Mutating a nanobody against a Sphingobium BrnT toxin

A tryptophan, set on a strand near a proline and an isoleucine, is the most distinctive residue of this site on a BrnT family toxin from an unclassified Sphingobium. The binder is a nanobody, numbered sequentially rather than by an antibody scheme. All structures and outcomes here are computed, and none reflects a measured affinity.

Target sequence: MRIEYDPSKRQKTLDARGLDFESIVMMFDRFHLIRTDERKDYGEVRYIMLGLLDERPVICVWTPRGDAIRVISMRIADDDEREIYWRELDRSR

Starting nanobody: QVQLVETGGGLVQPGGSLRLSCTASGFISVLRVYTWYRQAPGKQRELVAVIVEGNPFTNYTDSVRGRFTISRDNTKNMVYLQMNSLKPEDTAVYYCNVNGRRSWGQGTQVTVSS

This is the structural model for those sequences.
């Protein structure tokens, strides 16, 4: 899988949150929810992904770029998002 | 409740083609993300291809890019992996996922041998 990102933002996120943009590959291998990001008209399709890294729910925003995934941001899910994650996982069983 | 059944594997000579199918049943209330992955004996499983419901996004691991094509039939909840120019290195059991939920079955064996 080909992954793109702003290197400065990747490093800041890694330093501040312990989350590496490259780890999005692992999020596809665990239960995840995805929707289009409709908060703004970005001029491109953006996805908001609620998935799992190191057994913790994580929000990752990314967009298709040709044959690659561009990771825009990554953060630990908040309490409401975490509750959604576990509830939807149970429903998928 | 999500159930996945893979079919279409077989024995094929190098340079040959196979088309794998995955039938998904059950409900997920969000966009579906289908993934094919494979595992050869004694190796870690490898992500092969990804497709997101609602096109146009697909993605592939580099070793199959240009040879494999993932596609979806929206009307039948079917996902396909068209595998062309097959190589012995492609020998593995192939599995499909929906949003990270793994197949219920044993996957489908692809064997590429001269």
């Amino acid at each position: 899988m080909r992954i793109e990102y702003d290197p400065s933002k990747r490093q800041k996120t890694l330093d501040a949150r312990g989350l590496d943009f490259e780890s999005i590959v692992m999020m596809f291998d665990r239960f995840h929810l995805i929707r289009t990001d409709e908060r703004k008209d970005y001029g491109e399709v953006r996805y908001i992904m609620l998935g799992l890294l190191d057994e913790r729910p994580v929000i990752c925003v990314w967009t298709p770029r040709g044959d690659a995934i561009r990771v825009i941001s990554m953060r630990i899910a908040d309490d409401d998002e975490r509750e959604i994650y576990w509830r939807e996982l149970d429903r998928s069983r | 409740q999500v159930q996945l059944v893979e079919t279409g594997g077989g024995l094929v000579q190098p340079g040959g083609s196979l088309r794998l199918s995955c039938t998904a049943s059950g409900f997920i209330s969000v966009l579906r993300v289908y993934t094919w992955y494979r595992q050869a004996p004694g190796k870690q499983r490898e992500l092969v291809a990804v497709i997101v419901e609602g096109n146009p996004f697909t993605n592939y691991t580099d070793s199959v890019r240009g040879r494999f094509t993932i596609s979806r039939d929206n009307t039948k909840n079917m996902v396909y992996l068209q595998m062309n120019s097959l190589k012995p290195e492609d020998t593995a059991v192939y599995y499909c996922n929906v949003n990270g939920r793994r197949s219920w079955g044993q996957g489908t064996q692809v064997t590429v041998s001269s």

In the starting model, the binder's three variable loops, CDR1, CDR2 and CDR3, all meet the target, as does its framework. Every mutation is in the binder, and each variant is built on and compared with the current lead, the best design so far.

The first variant, Gly54Tyr + Pro56Asp, changes CDR2 residues that have no steady target contact. Predicted affinity rises, and it becomes the current lead. Tyr54 lies against target Thr36, Val45 and Tyr47, while Asp56 stays free. The ring plausibly covers surface that glycine left bare, although neither mutation is tested alone.

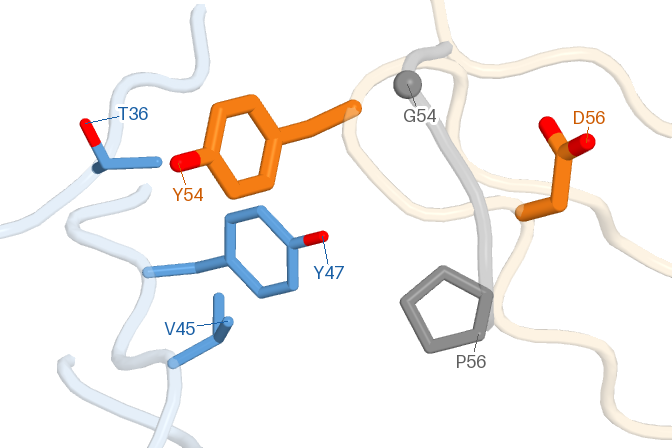
Gly54Tyr + Pro56Asp near target Thr36, Val45 and Tyr47, with old side chains gray, new ones orange and target residues blue. Dashes in these pictures mark polar contacts in a single prediction; the text counts only contacts that most of the models share.

Next comes Phe57Gln + Asn99Asp + Gly100Ile. In CDR2, Phe57 rests on target Trp62, Pro64, Asp67, Ala68 and Ile69. In CDR3, Asn99 hydrogen-bonds to the backbone of target His32, and Gly100 skims target Phe28 through His32. Predicted binding is far weaker, with no reliable pose. Polar glutamine may suit the largely nonpolar Trp62 patch poorly, but any of the mutations could be responsible.

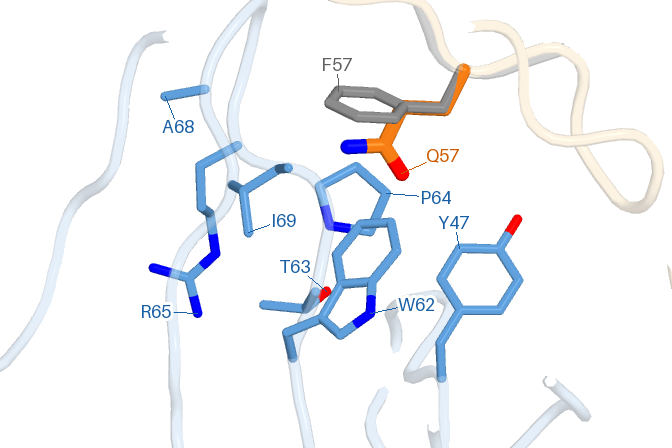
Phe57Gln overlaid on the earlier pose, near target Trp62, Pro64 and Ile69.

Phe27Pro + Asn59Leu + Asn99Phe again replaces Asn99. Phe27 in CDR1 grazes target Glu88 and Arg91, while Asn59 in CDR2 touches target Met1 and bonds to the Arg2 backbone. The variant scores far below the current lead and cannot be placed with confidence. Both asparagines lose their hydrogen-bonding amides, a possible cause.

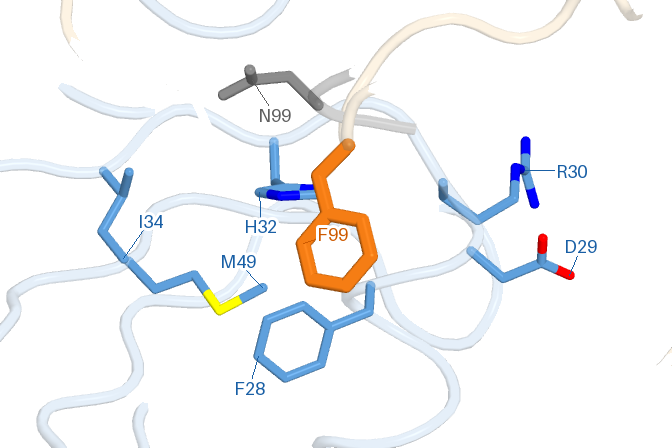
Asn99Phe overlaid on the earlier pose, near target Phe28, His32 and Ile34.

Tyr54Gln + Asn59Pro + Arg101Trp alters the residues on target Tyr47 and Met1, plus a CDR3 arginine against target Phe31, Ser92 and the like-charged Arg93. Predicted affinity holds about level, so the current lead stays. Gln54 only brushes the target, Pro59 meets target Met1 and Ile69, and Trp101 keeps the arginine's neighbors, adding target Leu89 and a hydrogen bond to Ser92. Gains and losses may cancel.

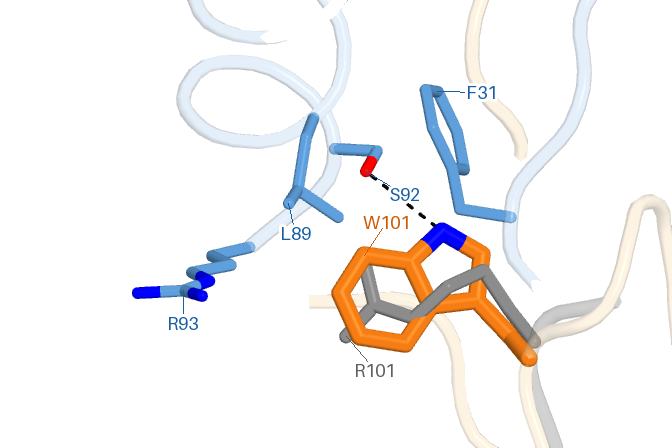
Arg101Trp beside target Phe31, Leu89, Ser92 and Arg93.

Tyr54Ser + Asn59Asp revisits the CDR2 residues at target Tyr47 and Met1. It is predicted to weaken binding greatly. The pose shifts, and neither new residue keeps a steady contact. Serine may be too short, or the charge at 59 unwelcome.

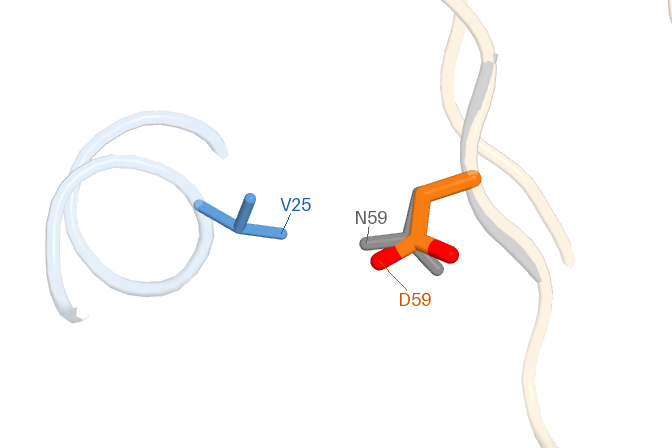
Asn59Asp near target Val25, with the old binder overlaid on the new pose.

Leu31Phe + Gly100Pro changes a CDR1 leucine seated on target Ile34, Arg35 and Tyr47, and the glycine beside target Phe31. Predicted affinity falls steeply, and no dependable pose emerges. The larger ring might crowd its seat, or proline, which is rigid and lacks a backbone NH, might distort CDR3.

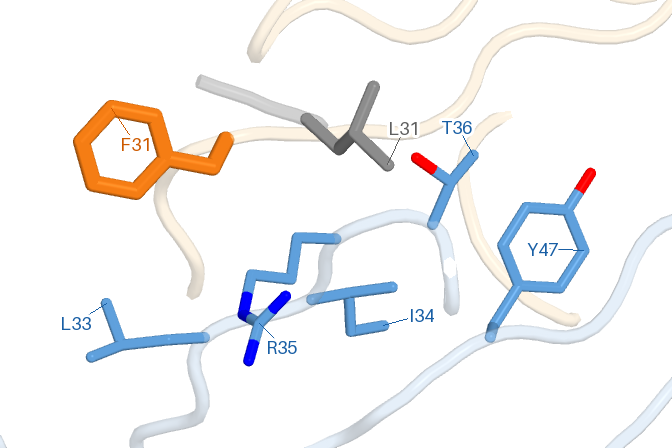
Leu31Phe near target Ile34, Arg35 and Tyr47.

Phe57Ile, on its own, replaces the ring lying on target Trp62 and Pro64. The variant scores far below the current lead, without a trustworthy pose. Isoleucine is also hydrophobic, so this patch seems to need the size or flat shape of phenylalanine.

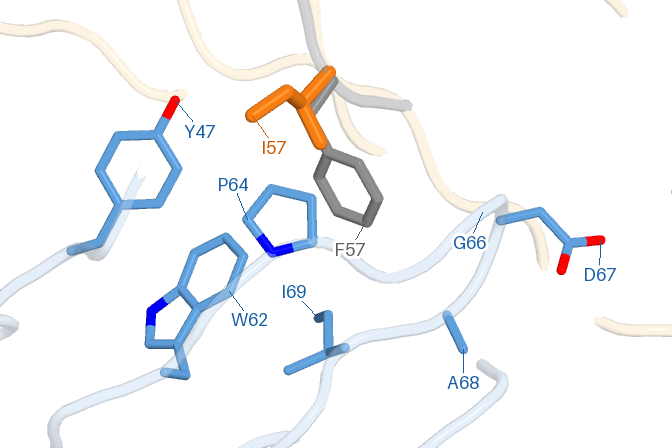
Phe57Ile overlaid on the earlier pose, near target Trp62, Pro64 and Ile69.

Leu31Gln + Phe57Tyr + Asn99Trp changes residues against target Ile34, Trp62 and His32, respectively. Predicted binding is much weaker, and the placement is uncertain. With all three loops altered, the result cannot show whether tyrosine alone would serve at 57.

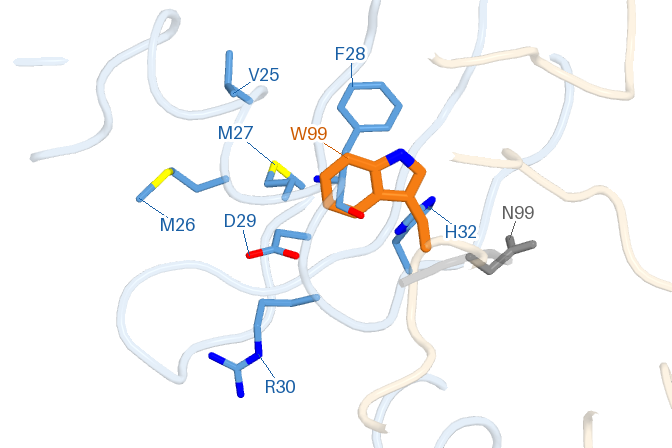
Asn99Trp overlaid on the earlier pose, near target Phe28, Asp29 and His32.

Asn99Tyr changes only the residue bonded to the target His32 backbone. Predicted affinity falls sharply, again with no credible pose. The strand edge probably suits a compact neutral amide better than a ring, consistent with the losses in every other variant mutated at 99.

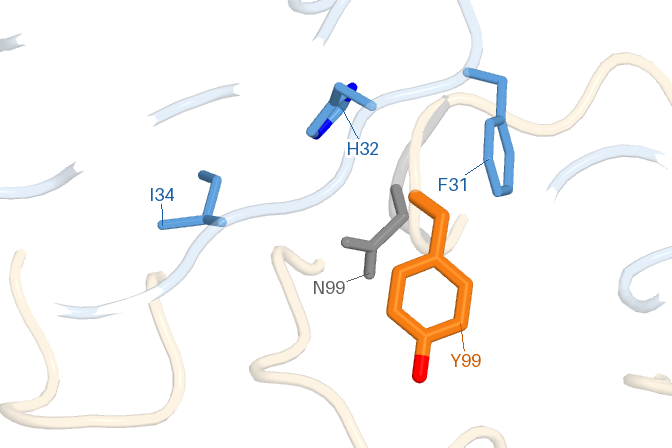
Asn99Tyr near target Phe31, His32 and Ile34.

Asn55Asp puts a charge on a CDR2 residue that hydrogen-bonds to target Tyr47. It is predicted to strengthen binding and becomes the current lead. The bond persists, and a carboxylate may accept it more strongly than an amide. Elsewhere, binder Tyr37 bonds to the target Asp29 backbone and binder Arg101 is no longer close to target Arg93, which could also contribute.

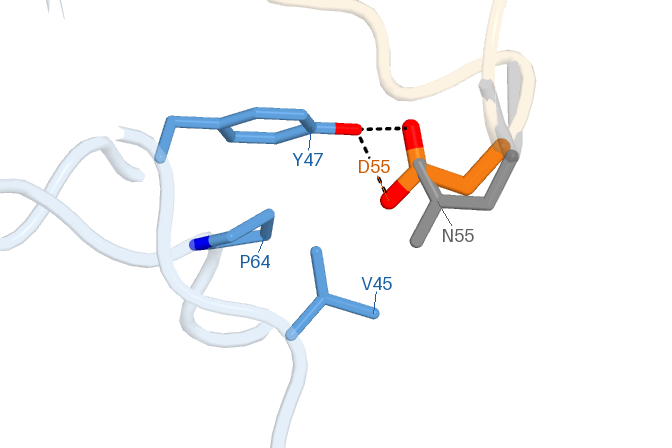
Asn55Asp beside target Val45, Tyr47 and Pro64.

Val30Met + Asp55Trp + Gly100Glu replaces that aspartate, a CDR1 valine on target Leu33 and the glycine skirting target Asp29. The variant scores far below the current lead and yields no convincing pose. Losing the bond to Tyr47 or placing an acid near Asp29 could each be costly.

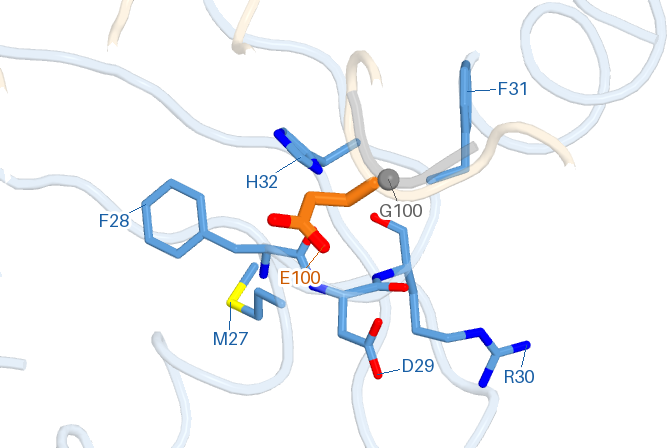
Gly100Glu overlaid on the earlier pose, near target Asp29, Phe31 and His32.

In Leu31Gly + Phe57Ile + Thr58Val, the old residues contact target Ile34 and Arg35, the Trp62 patch and, faintly, Asp67. Predicted binding is far weaker, with the pose unresolved. Phe57Ile alone already caused such a drop, so little is learned about its companions.

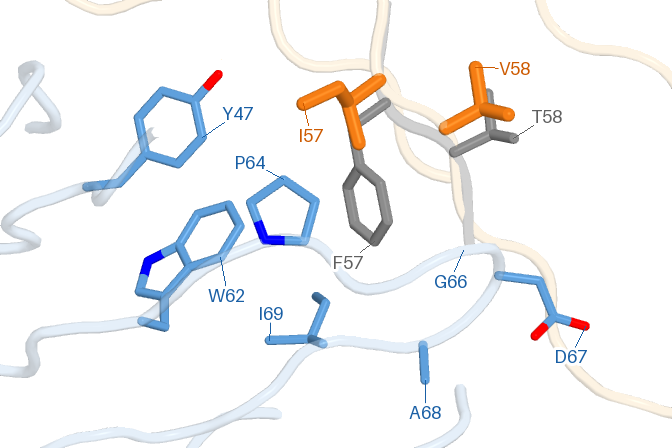
Phe57Ile + Thr58Val near target Trp62, Pro64, Asp67 and Ile69.

Asn59Trp enlarges the residue at target Met1 and Arg2. Predicted affinity is essentially unchanged, and the mutation is not kept. Trp59 retains those contacts and reaches target Val25, Ala68 and Ile69, but binder Leu47 leaves target Met1 and binder Phe57 leaves target Asp67. The ring appears to trade contacts with its neighbors.

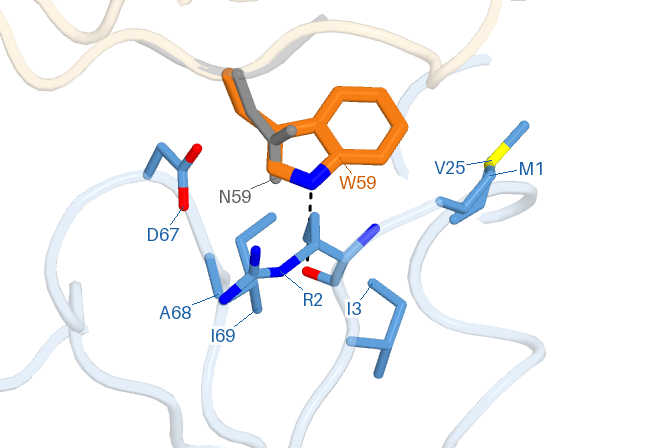
Asn59Trp among target Met1, Arg2, Val25, Ala68 and Ile69.

Val33Thr + Arg101Ser + Arg102Asp spans CDR1 and CDR3. Val33 sits on target Phe28 and Ile34, Arg101 meets target Phe31 and Ser92, and Arg102 has no steady partner. The variant scores above the current lead and replaces it. Thr33 keeps Ile34 and hydrogen-bonds to target His32, Ser101 has no lasting contact, and Asp102 forms a salt bridge with target Arg93. Binder Gly100 also pairs with the target Phe31 backbone. Better polar and charge matching is a likely explanation, though no single mutation can take the credit.

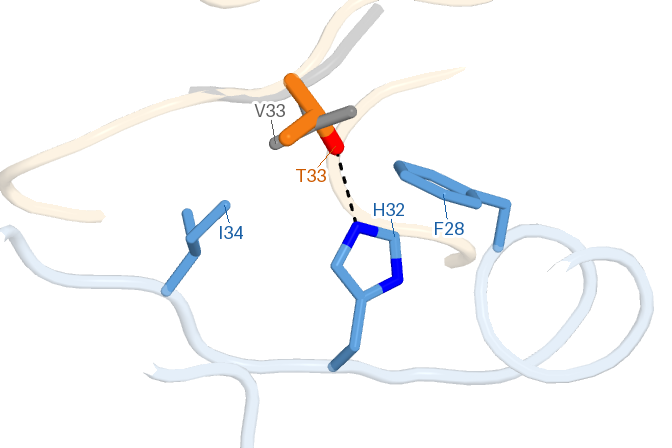
Val33Thr beside target Phe28, His32 and Ile34.

Ile28Thr changes a CDR1 residue with no steady target contact. Predicted binding is about the same, and the current lead stands. Thr28 likewise finds no partner, which may be why the swap matters little.

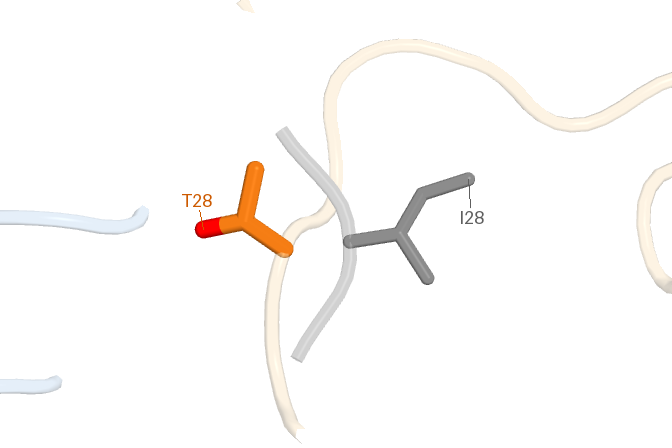
Ile28Thr, with no target residue close enough to draw.

Arg32Val changes another CDR1 residue without a steady partner. Predicted affinity falls, and the arginine stays. Val32 makes no steady contact either, so the contacts do not explain the loss.

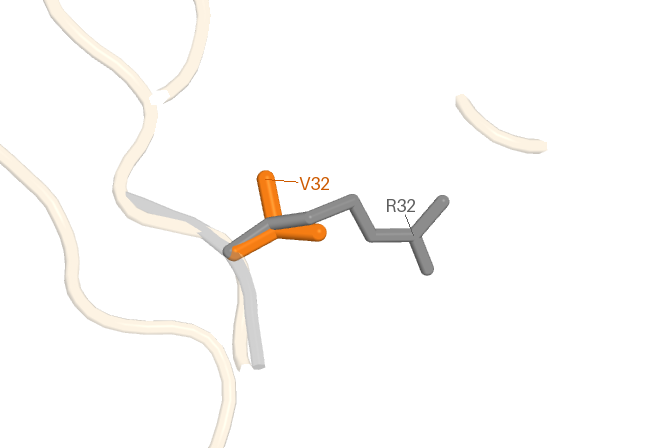
Arg32Val, with no target residue near enough to show.

Ile28Thr + Ser29Met + Glu53Ser alters CDR1 and CDR2 positions that lack steady contacts. Predicted binding is stronger, making this the current lead. Thr28 grazes target Glu88, Met29 brushes target Phe31 and Leu33, and Ser53 stays free. Ile28Thr alone was neutral, which points to the other mutations or the combination, but such light contacts leave the cause unclear.

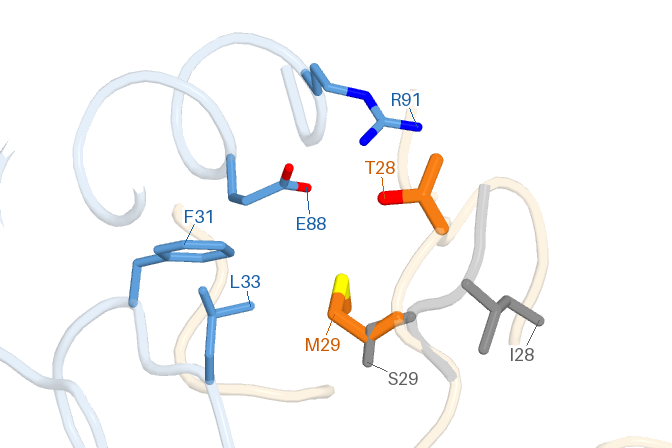
Ile28Thr + Ser29Met near target Phe31, Leu33, Glu88 and Arg91.

Asn59Lys replaces an amide that now touches target Met1 and bonds to the backbones of target Arg2 and Asp67. It is predicted to weaken binding greatly and is dropped. Lys59 keeps only Met1, and binder Leu47, Val50 and Val52 lose contacts with target Met1, Phe28 and Trp62, respectively. Since variants carrying proline or tryptophan held level and the aspartate variant fell, charge may be the problem here.

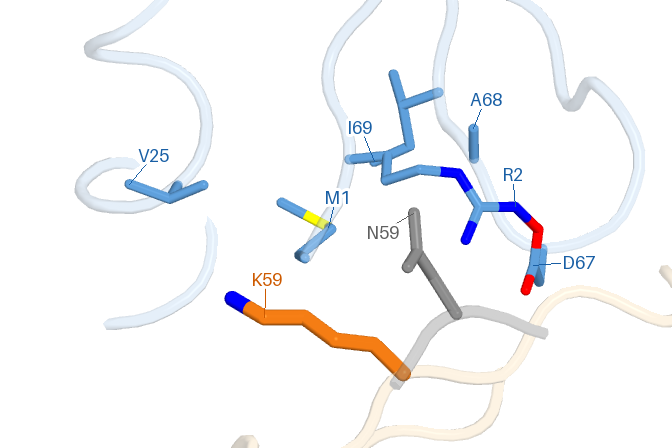
Asn59Lys near target Met1, Arg2 and Asp67.

The best design overall carries Ile28Thr + Ser29Met + Val33Thr + Glu53Ser + Gly54Tyr + Asn55Asp + Pro56Asp + Arg101Ser + Arg102Asp. It scores far above the starting nanobody, and its interface is modelled with confidence.

Final nanobody: QVQLVETGGGLVQPGGSLRLSCTASGFTMVLRTYTWYRQAPGKQRELVAVIVSYDDFTNYTDSVRGRFTISRDNTKNMVYLQMNSLKPEDTAVYYCNVNGSDSWGQGTQVTVSS

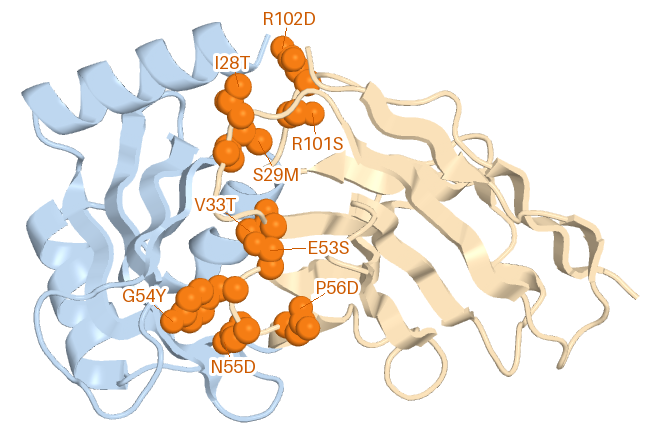
The final complex, with the target pale blue, the binder pale orange and side chains that differ from the start as orange spheres.

The predictions favor keeping binder Phe57 on the target's Trp62, Pro64 and Ile69 patch, and binder Asn99 against the target His32 backbone. At target Tyr47 they favor an acidic hydrogen-bond acceptor, binder Asp55. Less certainly, because these positions change only alongside others, they favor binder Tyr54 over target Tyr47, Leu31 on target Ile34, Thr33 at target His32, Gly100 along target Phe31 and Asp102 opposite target Arg93. Binder position 59 appears to accept neutral side chains of quite different sizes. The predictions argue against charge at 59, isoleucine at 57, a bulky ring at 99 and valine in place of binder Arg32.